# Tuning a nanobody against a Flavobacteriaceae putative endonuclease

The starting design was a 124-residue nanobody (VHH), modelled against a putative endonuclease from Flavobacteriaceae. The target sequence may represent just one domain of that protein.

Target: MKTYYVYILKCSDGSYYTDFTSNLDAKIEVHQSGKRSDLYTFQRGPVQLVFSAEFNVPMFAIAAKKQIGRWSKAKKEALINGEFNFSVHS

Starting nanobody: QVKLEESGGGLVQAGGSLRLSCAASERTRSINAAAWFRQAPGAEREFVAVIFWSDGFTYYADSVKGRFTISRDNAKVTVYLQMNNLKREDTAVYFCAVGIATSSGRRVRLILYWGQGTQVTVSS

Co-folded model of the target and the binder:
């Protein structure tokens, strides 16, 4: 079963970048390379992987990327700092 | 571990409506989201809609947007799919799915658990 990732990078300017991929390690290497001028992370390196979530269905990952992408910077920081869990029900 | 029971499927005329329900069994813990998928004969399983538990965010496939509504009952782990203005293309087995976190913190793994499916047939 194929794995999909939603991830958050912290950029050198303190901004956060959220996206999804089927190959997290390769995608991080692309961002770190500094060679892709079409990417948000261009000239914002070095980047740091600060959150990831693995999914076994691609549309679930795509939906999660859209969910997280609407969050404020402060809400993303709260997740990263462990102030709430990505998946919690009570 | 997680058991899902779908209900509400059946035969309906084009233009009609159906409401699907999916009840999760007891002892569910770290639910991230609940979703509906569907599979027509000879096709791949297709995403329909998802609702995320933490913030109530919903997302729909373009083919059902404006016609289908996903919702949840916070007190019961129950998910609904209201299907309006049904079309022949909506004919499929509809599967409930629940995303469960198997880890926490800054590196989270989510696995979907699937129901057995309920048949929806839209006649012309």
């Amino acid at each position: 079963m194929k794995t999909y990732y939603v991830y958050i990078l912290k950029c050198s300017d303190g901004s956060y970048y959220t996206d999804f991929t089927s190959n997290l390690d390769a995608k991080i290497e692309v961002h770190q390379s500094g060679k892709r001028s079409d990417l948000y992370t261009f000239q914002r390196g070095p980047v740091q992987l600060v959150f990831s979530a693995e999914f076994n269905v691609p549309m679930f990952a795509i939906a999660a990327k859209k969910q997280i992408g609407r969050w404020s910077k402060a809400k993303k920081e709260a997740l990263i700092n462990g102030e709430f869990n990505f998946s919690v029900h009570s | 571990q997680v058991k899902l029971e779908e209900s509400g499927g059946g035969l309906v005329q084009a233009g009609g409506s159906l409401r699907l329900s999916c009840a999760a069994s007891e002892r569910t813990r770290s639910i991230n989201a609940a979703a509906w998928f569907r599979q027509a004969p000879g096709a791949e399983r297709e995403f329909v809609a998802v609702i995320f538990w933490s913030d109530g965010f919903t997302y729909y496939a373009d083919s059902v947007k404006g016609r289908f509504t996903i919702s949840r009952d916070n007190a019961k782990v129950t998910v609904y799919l209201q299907m309006n203005n049904l079309k022949r293309e909506d004919t499929a087995v509809y599967f409930c799915a629940v995303g469960i976190a198997t880890s926490s913190g800054r590196r989270v793994r989510l696995i979907l658990y699937w129901g057995q499916g309920t048949q929806v047939t839209v006649s012309s």

Residues are numbered sequentially along each chain, without an antibody numbering scheme. Structures and effects alike came from a prediction model, and nothing was measured in the lab.

The binder's CDR3 ran alongside a target strand, forming backbone hydrogen bonds with Ser52 and Glu54. CDR2 lay against the target helix carrying Ala63, Lys66 and Gln67, while CDR1 reached Phe86 and His89 in the target's tail. Side chains from all three loops surrounded target Phe60, and the framework met target Val57 and Met59.

Each round made substitutions in the nanobody and compared the result with the baseline, meaning the best design up to then.

## Round 1: Val108 to Ile

Changing Val108 to Ile in CDR3 was expected to reduce affinity. Valine had rested against target Phe51, Ala53 and Phe86 while its backbone bonded to Ser52 and Glu54. Isoleucine kept target Phe51 and Glu54 and reached Ser87, but lost the rest. Binder Arg106 also lost its backbone bond to target Ser52, suggesting that one extra carbon was enough to disturb the strand pairing. The baseline kept valine.

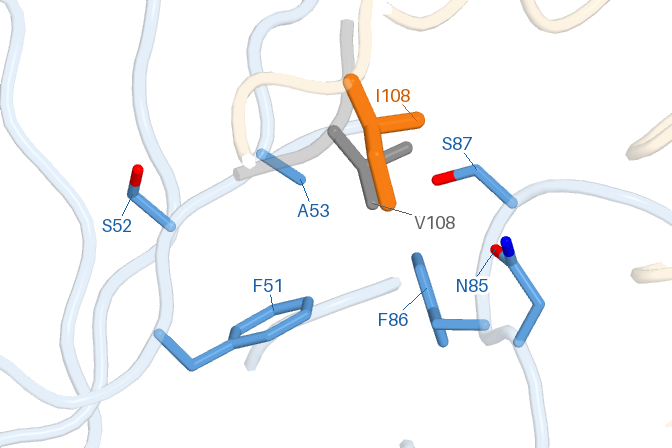
Val108 to Ile near target Phe51, Ser52 and Phe86, with the old side chain gray, the new one orange and target residues blue. In every panel, a dashed line is a polar contact in that particular model; the description keeps to bonds found in a majority of the models.

## Round 2: Arg106 to Asn and Leu112 to Val

Two CDR3 substitutions, Arg106 to Asn and Leu112 to Val, had a strongly positive predicted effect. Asn106 retained arginine's contact with target Ile80 and backbone bond to Ser52, adding contact with Phe51 and hydrogen bonds to the backbones of Val50 and Ile80. A short amide is well suited to satisfying exposed backbone groups.

Val112 stayed against target Val57 and Phe60 and gained a backbone bond to Asn56. Binder Ala97 also met target Phe60. Neither substitution was tested alone, so the credit belonged to the pair, which entered the baseline.

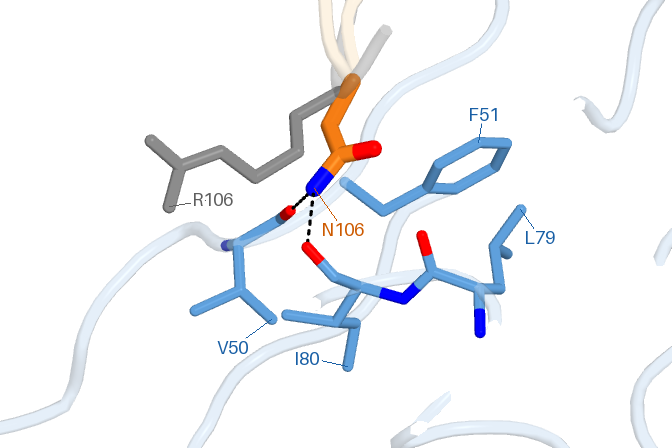
Arg106 to Asn, shown with target Val50, Phe51, Leu79 and Ile80.

## Round 3: Leu110 to His

The predicted effect of Leu110 to His, also in CDR3, was positive. Leucine had touched target Phe55 and paired with the backbone of Glu54. Histidine preserved both interactions, added a backbone bond to target Asn56 and reached Phe60. Its flat, polar ring may have fitted this aromatic patch at the strand's edge better than a branched aliphatic chain. His110 was carried forward.

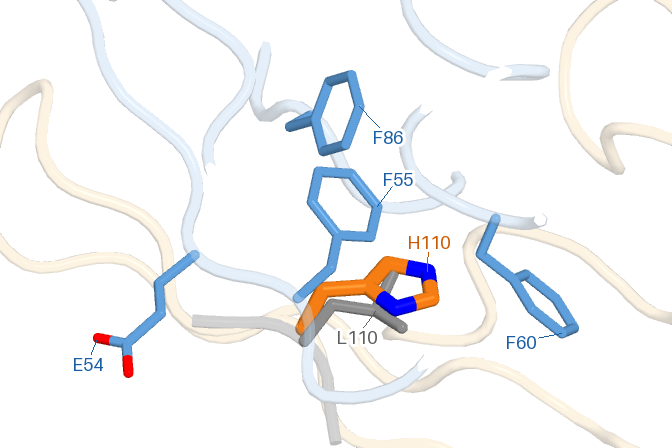
Leu110 to His beside target Glu54, Phe55, Phe60 and Phe86.

## Round 4: Val108 to Asn

Replacing CDR3 Val108 with Asn was expected to reduce affinity. Asparagine still touched target Phe51 and Ala53 but lost Phe86, and a side-chain bond to the backbone of target Ser52 replaced the backbone-to-backbone one. Binder Asn106 lost its hold on target Val50 and Phe51. A new salt bridge from binder Arg107 to target Glu54 apparently could not offset the disturbed pairing, and valine stayed.

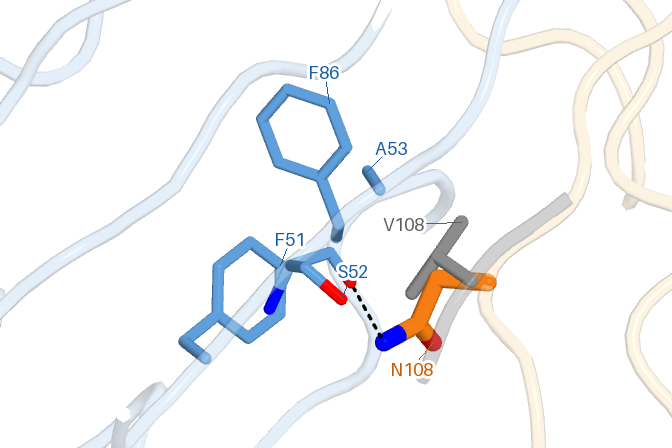
Val108 to Asn among target Phe51, Ser52, Ala53 and Phe86.

## Round 5: Thr28 to Ile

For Thr28 to Ile in CDR1, the predicted effect was neutral. Threonine had made no consistent contact with the target, and isoleucine only grazed target His89. At the rim of the interface, the added hydrophobic surface probably had little to bury itself against. The baseline was unchanged.

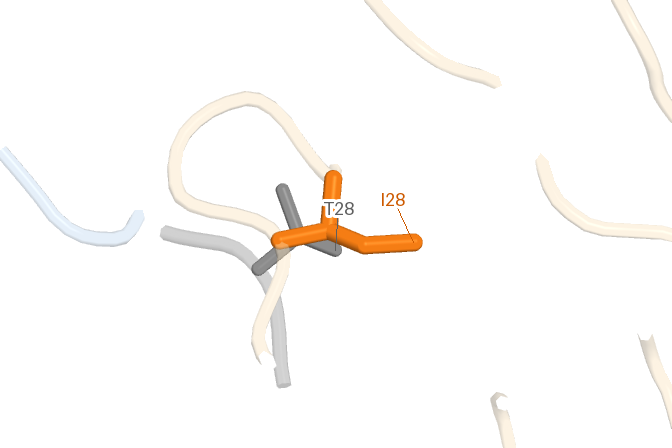
Thr28 to Ile, with no target residue near enough to be drawn.

## Round 6: Ala101 to Pro

Ala101 to Pro in CDR3 was expected to enhance affinity. Both residues leaned on target Ser87, so the direct contact did not explain the gain. Elsewhere, binder Asn32 shifted from target Phe86 to Phe55, and His110 gained a bond to the backbone of target Glu54, although a few packing contacts disappeared. Proline restricts backbone rotation and may have steadied the loop in a useful shape. It joined the baseline.

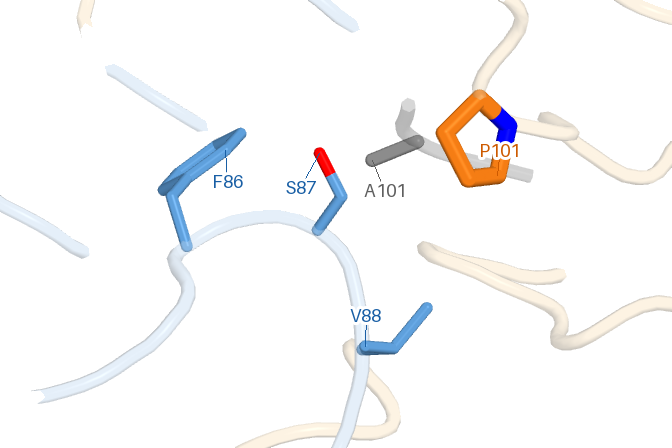
Ala101 to Pro next to target Phe86, Ser87 and Val88.

## Round 7: Gly99 to Arg

The predicted effect of Gly99 to Arg in CDR3 was strongly negative. Glycine had only brushed target Phe60, whereas arginine pressed against both Phe55 and Phe60. Meanwhile, binder Asn32 lost target Phe55, Phe37 lost target Phe60, and His110 lost a bond to target Ser87. The long, charged side chain probably crowded a hydrophobic region that its neighbors already filled. Glycine was retained.

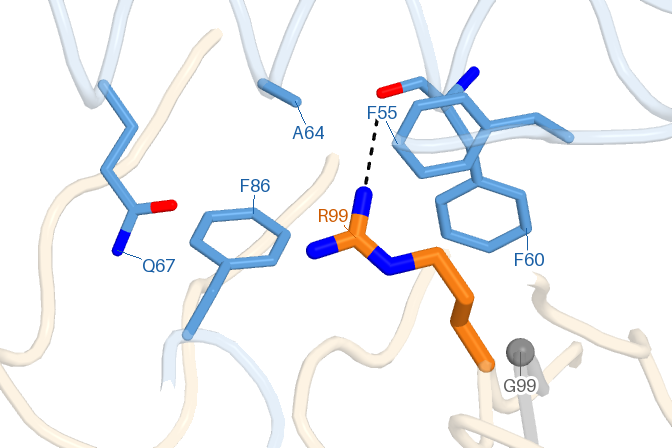
Gly99 to Arg with target Phe55, Phe60, Ala64 and Phe86.

## Round 8: Ser54 to Ile

Ser54 to Ile in CDR2 was expected to leave affinity about the same. Serine's hydrogen bond to target Gln67 gave way to hydrophobic contacts with target Phe84 and Val88. CDR1 also gained backbone bonds to the target's Val88 and Ser90. The lost polar interaction and the new contacts may have roughly cancelled, and the substitution was not adopted in this round.

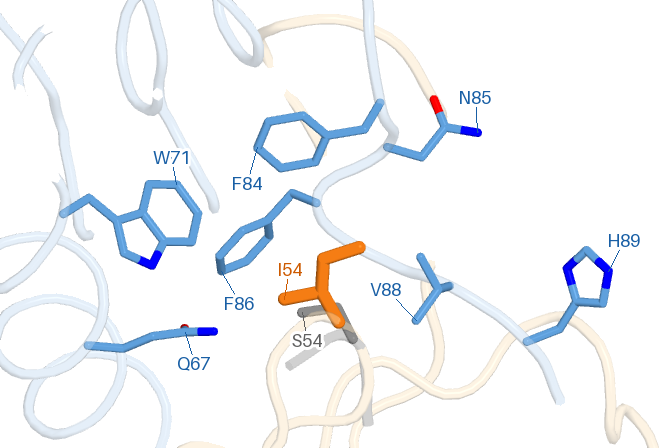
Ser54 to Ile near target Gln67, Phe84 and Val88.

## Round 9: Thr28 to Ile and Ser54 to Ile

Combining Thr28 to Ile in CDR1 with Ser54 to Ile in CDR2 gave a positive predicted effect. Ile54 again traded the bond to target Gln67 for Phe84 and Val88, while Ile28 merely skimmed target Ser90. Binder Ile31 paired with the backbone of target Val88, and Asn32 regained target Phe86.

Each substitution had been neutral alone. Together they may have settled the target's tail against the two loops, though the contacts left Ile28's role unclear. Both were carried forward.

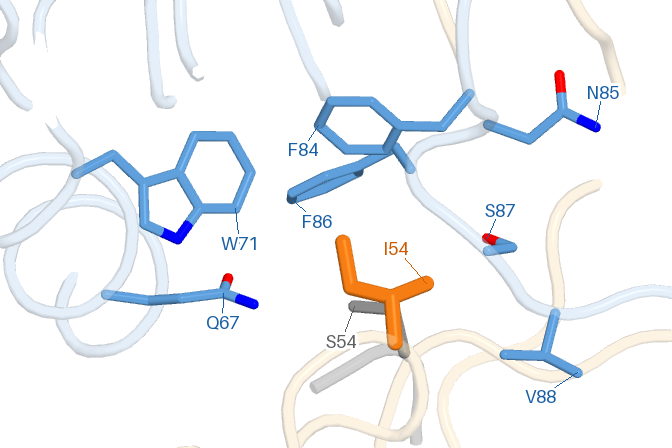
Ser54 to Ile, shown with target Gln67, Phe84, Phe86 and Val88.

## Round 10: Val108 to Thr

With Val108 to Thr in CDR3, predicted affinity was essentially unchanged. Threonine gave up valine's contacts with target Phe51 and Ala53 but kept the backbone bonds to both Ser52 and Glu54. Binder Arg109 also formed a salt bridge with target Glu54.

Threonine is close to valine in size and branching. Set beside isoleucine and asparagine, it suggested that a shape compatible with strand pairing mattered more here than hydrophobicity. Valine remained in the baseline.

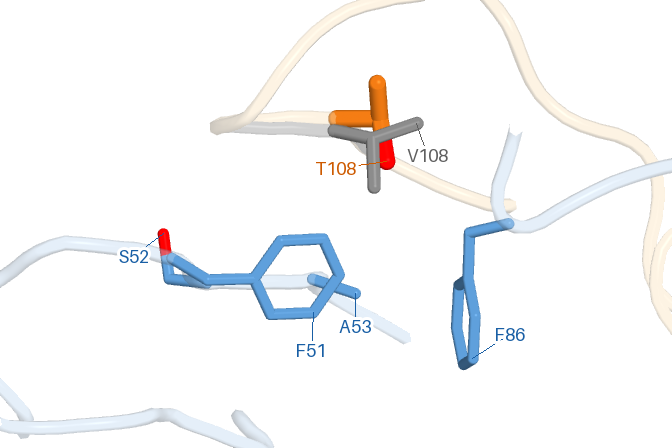
Val108 to Thr beside target Phe51, Ser52 and Ala53.

## Round 11: Phe52 to Trp

Enlarging CDR2 Phe52 to Trp was expected to reduce affinity sharply. Phenylalanine had covered target Ala63, Ala64 and Gln67. Tryptophan kept those contacts, reached target Phe55 and Phe86, and hydrogen-bonded to Gln67. However, binder Arg29 and Asn32 lost bonds to target Ser90 and Phe86, respectively. The larger ring may have nudged the tail away from CDR1, and it was not kept.

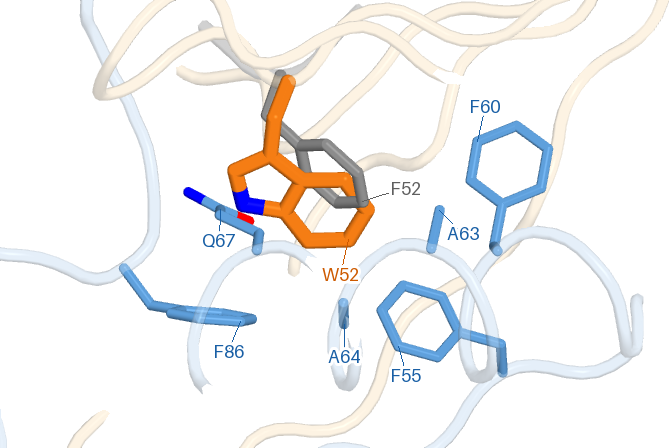
Phe52 to Trp among target Phe55, Ala63, Ala64, Gln67 and Phe86.

## Round 12: Phe52 to Lys and Phe57 to Arg

The CDR2 pair Phe52 to Lys and Phe57 to Arg had a strongly negative predicted effect. Lys52 bonded to target Gln67 but left Ala63 and Ala64. Arg57 lost phenylalanine's contacts with target Lys66 and Gln67 and put a positive charge beside target Arg70. CDR1 also lost backbone bonds to the tail.

Lost aromatic packing and charge repulsion were both plausible causes, but the two substitutions could not be judged separately. Both phenylalanines stayed.

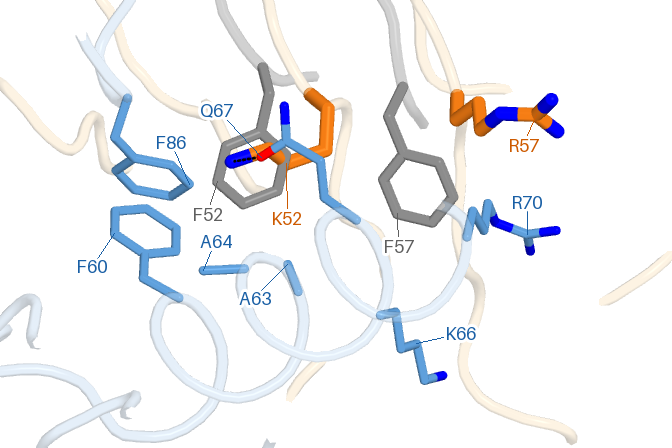
Phe52 to Lys and Phe57 to Arg facing target Ala63, Lys66, Gln67 and Arg70.

## Round 13: Phe52 to Gly

Trimming CDR2 Phe52 to Gly was expected to reduce affinity. Contact with target Ala63 and Ala64 vanished, leaving only a faint touch on Gln67. Binder Val50 picked up target Ala63, but probably could not fill the gap. With both larger and smaller replacements faring worse, phenylalanine appeared well sized for this site and was retained.

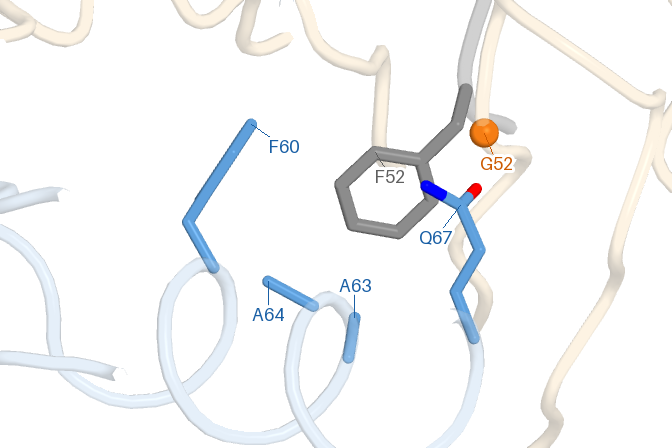
Phe52 to Gly opposite target Phe60, Ala63, Ala64 and Gln67.

## Round 14: Asn106 to Phe and Val108 to Tyr

For Asn106 to Phe together with Val108 to Tyr, both in CDR3, the predicted effect was negative. Phe106 made no lasting contact, forfeiting asparagine's bonds to target Val50, Ser52 and Ile80. Tyr108 kept target Phe51 and Ala53 and added Phe86, but lost its backbone bond to Ser52. Either ring, or both, may have pried this end of CDR3 off the strand. Neither was adopted.

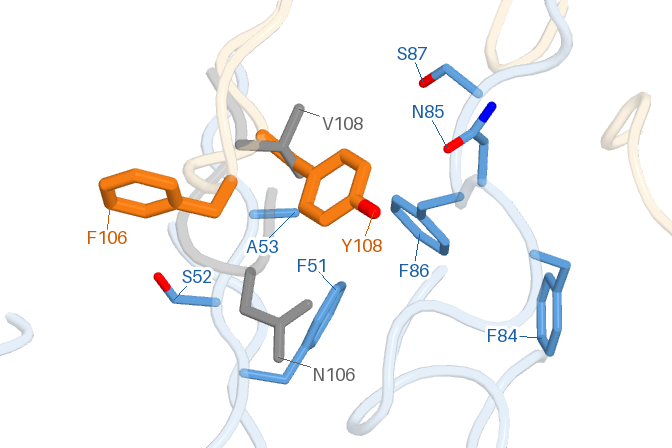
Val108 to Tyr and Asn106 to Phe with target Phe51, Ser52, Ala53 and Phe86.

## Round 15: Gly99 to Tyr

Gly99 to Tyr in CDR3 was expected to reduce affinity greatly. Where glycine had scarcely reached target Phe60, tyrosine contacted Phe55, Asn56 and Phe60 and hydrogen-bonded to Asn56. Binder Ala33 lost target Phe60, while Asn32 lost target Phe55 and its bond to Phe86. Since this uncharged ring fared poorly just as arginine had, bulk or the loss of glycine's backbone freedom seemed likelier causes than charge. Glycine stayed.

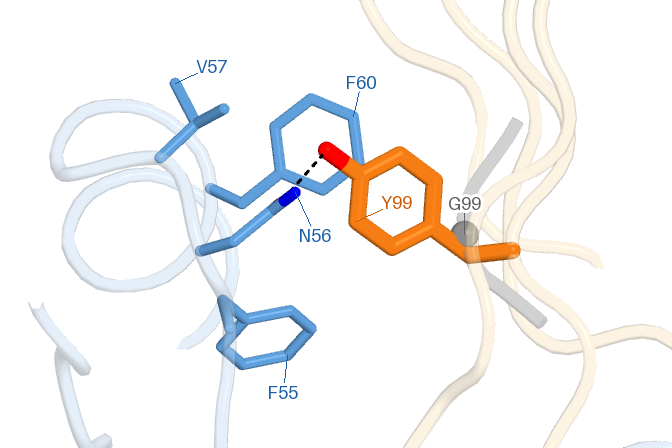
Gly99 to Tyr near target Phe55, Asn56, Val57 and Phe60.

## Round 16: Ile54 to Val and His110 to Phe

Pairing Ile54 to Val in CDR2 with His110 to Phe in CDR3 produced a negative predicted effect. Val54 still met target Phe84 and Val88. Phe110 kept target Phe55 and Phe86 and added Ala53 and Ser87. It preserved the backbone pairing with target Glu54, but lacked the side-chain bond histidine had made to that backbone. The missing bond or valine's smaller surface could have been responsible, and the baseline stood.

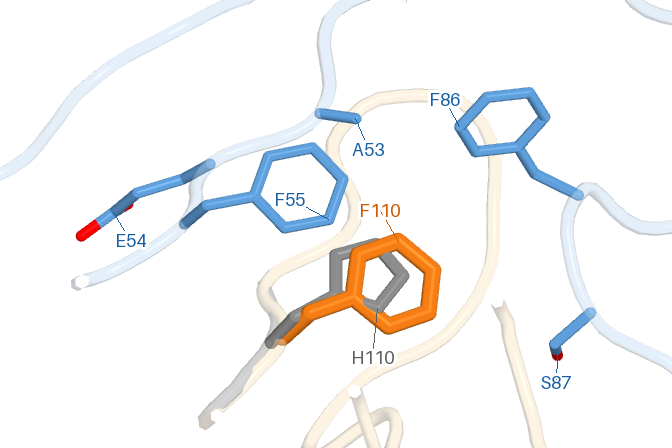
His110 to Phe beside target Ala53, Glu54, Phe55, Phe86 and Ser87.

## Round 17: Ile54 to Asp and Gly105 to Leu

Ile54 to Asp in CDR2, combined with Gly105 to Leu in CDR3, was expected to reduce affinity substantially. Asp54 left target Phe84 and Val88 and only grazed His89. Leu105 lost glycine's slight contact with target Phe51, and neighboring Asn106 lost target Val50 and Phe51. A carboxylate is a poor match for a hydrophobic patch, and leucine may have distorted CDR3, but their shares were unresolved. Both were discarded.

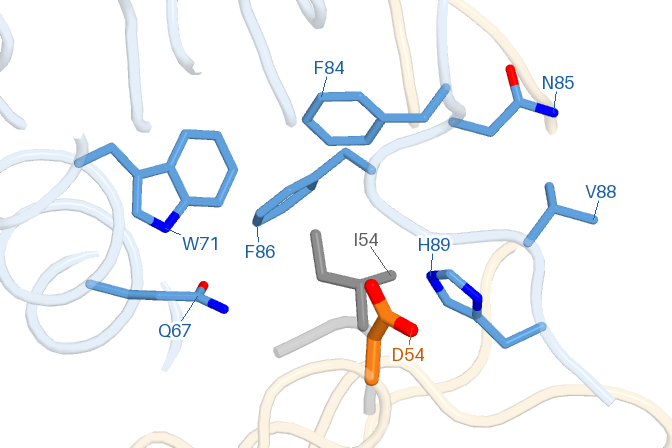
Ile54 to Asp with target Gln67, Phe84, Val88 and His89.

## The best design

The best design came from round 9 and carried Thr28 to Ile, Ser54 to Ile, Ala101 to Pro, Arg106 to Asn, Leu110 to His and Leu112 to Val. Its interface was modelled with confidence, and its predicted affinity was far better than the starting design's.

Final nanobody: QVKLEESGGGLVQAGGSLRLSCAASERIRSINAAAWFRQAPGAEREFVAVIFWIDGFTYYADSVKGRFTISRDNAKVTVYLQMNNLKREDTAVYFCAVGIPTSSGNRVRHIVYWGQGTQVTVSS

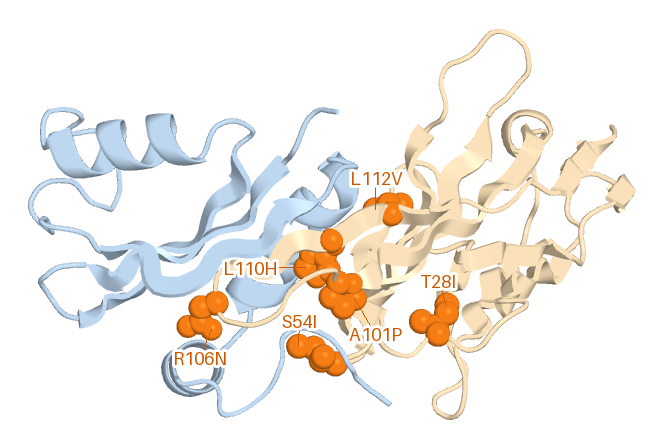
The whole final complex, with the target pale blue, the binder pale orange and side chains that differ from the start as orange spheres.

## What this target wants from a binder

The predictions favored a CDR3 that paired closely with the target strand at Ser52 and Glu54. That meant a small, beta-branched residue at binder position 108 (valine or threonine), a ring able to hydrogen-bond at 110 (histidine), and proline at 101. Asn106, bonding to the target backbone, and compact Val112, against target Val57 and Phe60, were favored as a pair.

On the target helix, the models preferred binder Phe52 over the Ala63 and Ala64 patch, with Phe57 lying along Lys66 and Arg70. At the target's tail, they favored hydrophobic binder Ile54 against Phe84 and Val88, provided Ile28 accompanied it, along with backbone bonds from CDR1.

The predictions argued against bulky residues at binder position 99, tryptophan or glycine at 52, and isoleucine or asparagine at 108. Positive charges facing the helix and aspartate at 54 also looked unfavorable, though only in combined substitutions. Extra contacts from a larger side chain repeatedly failed to help when they came at the cost of hydrogen bonds to the target's backbone.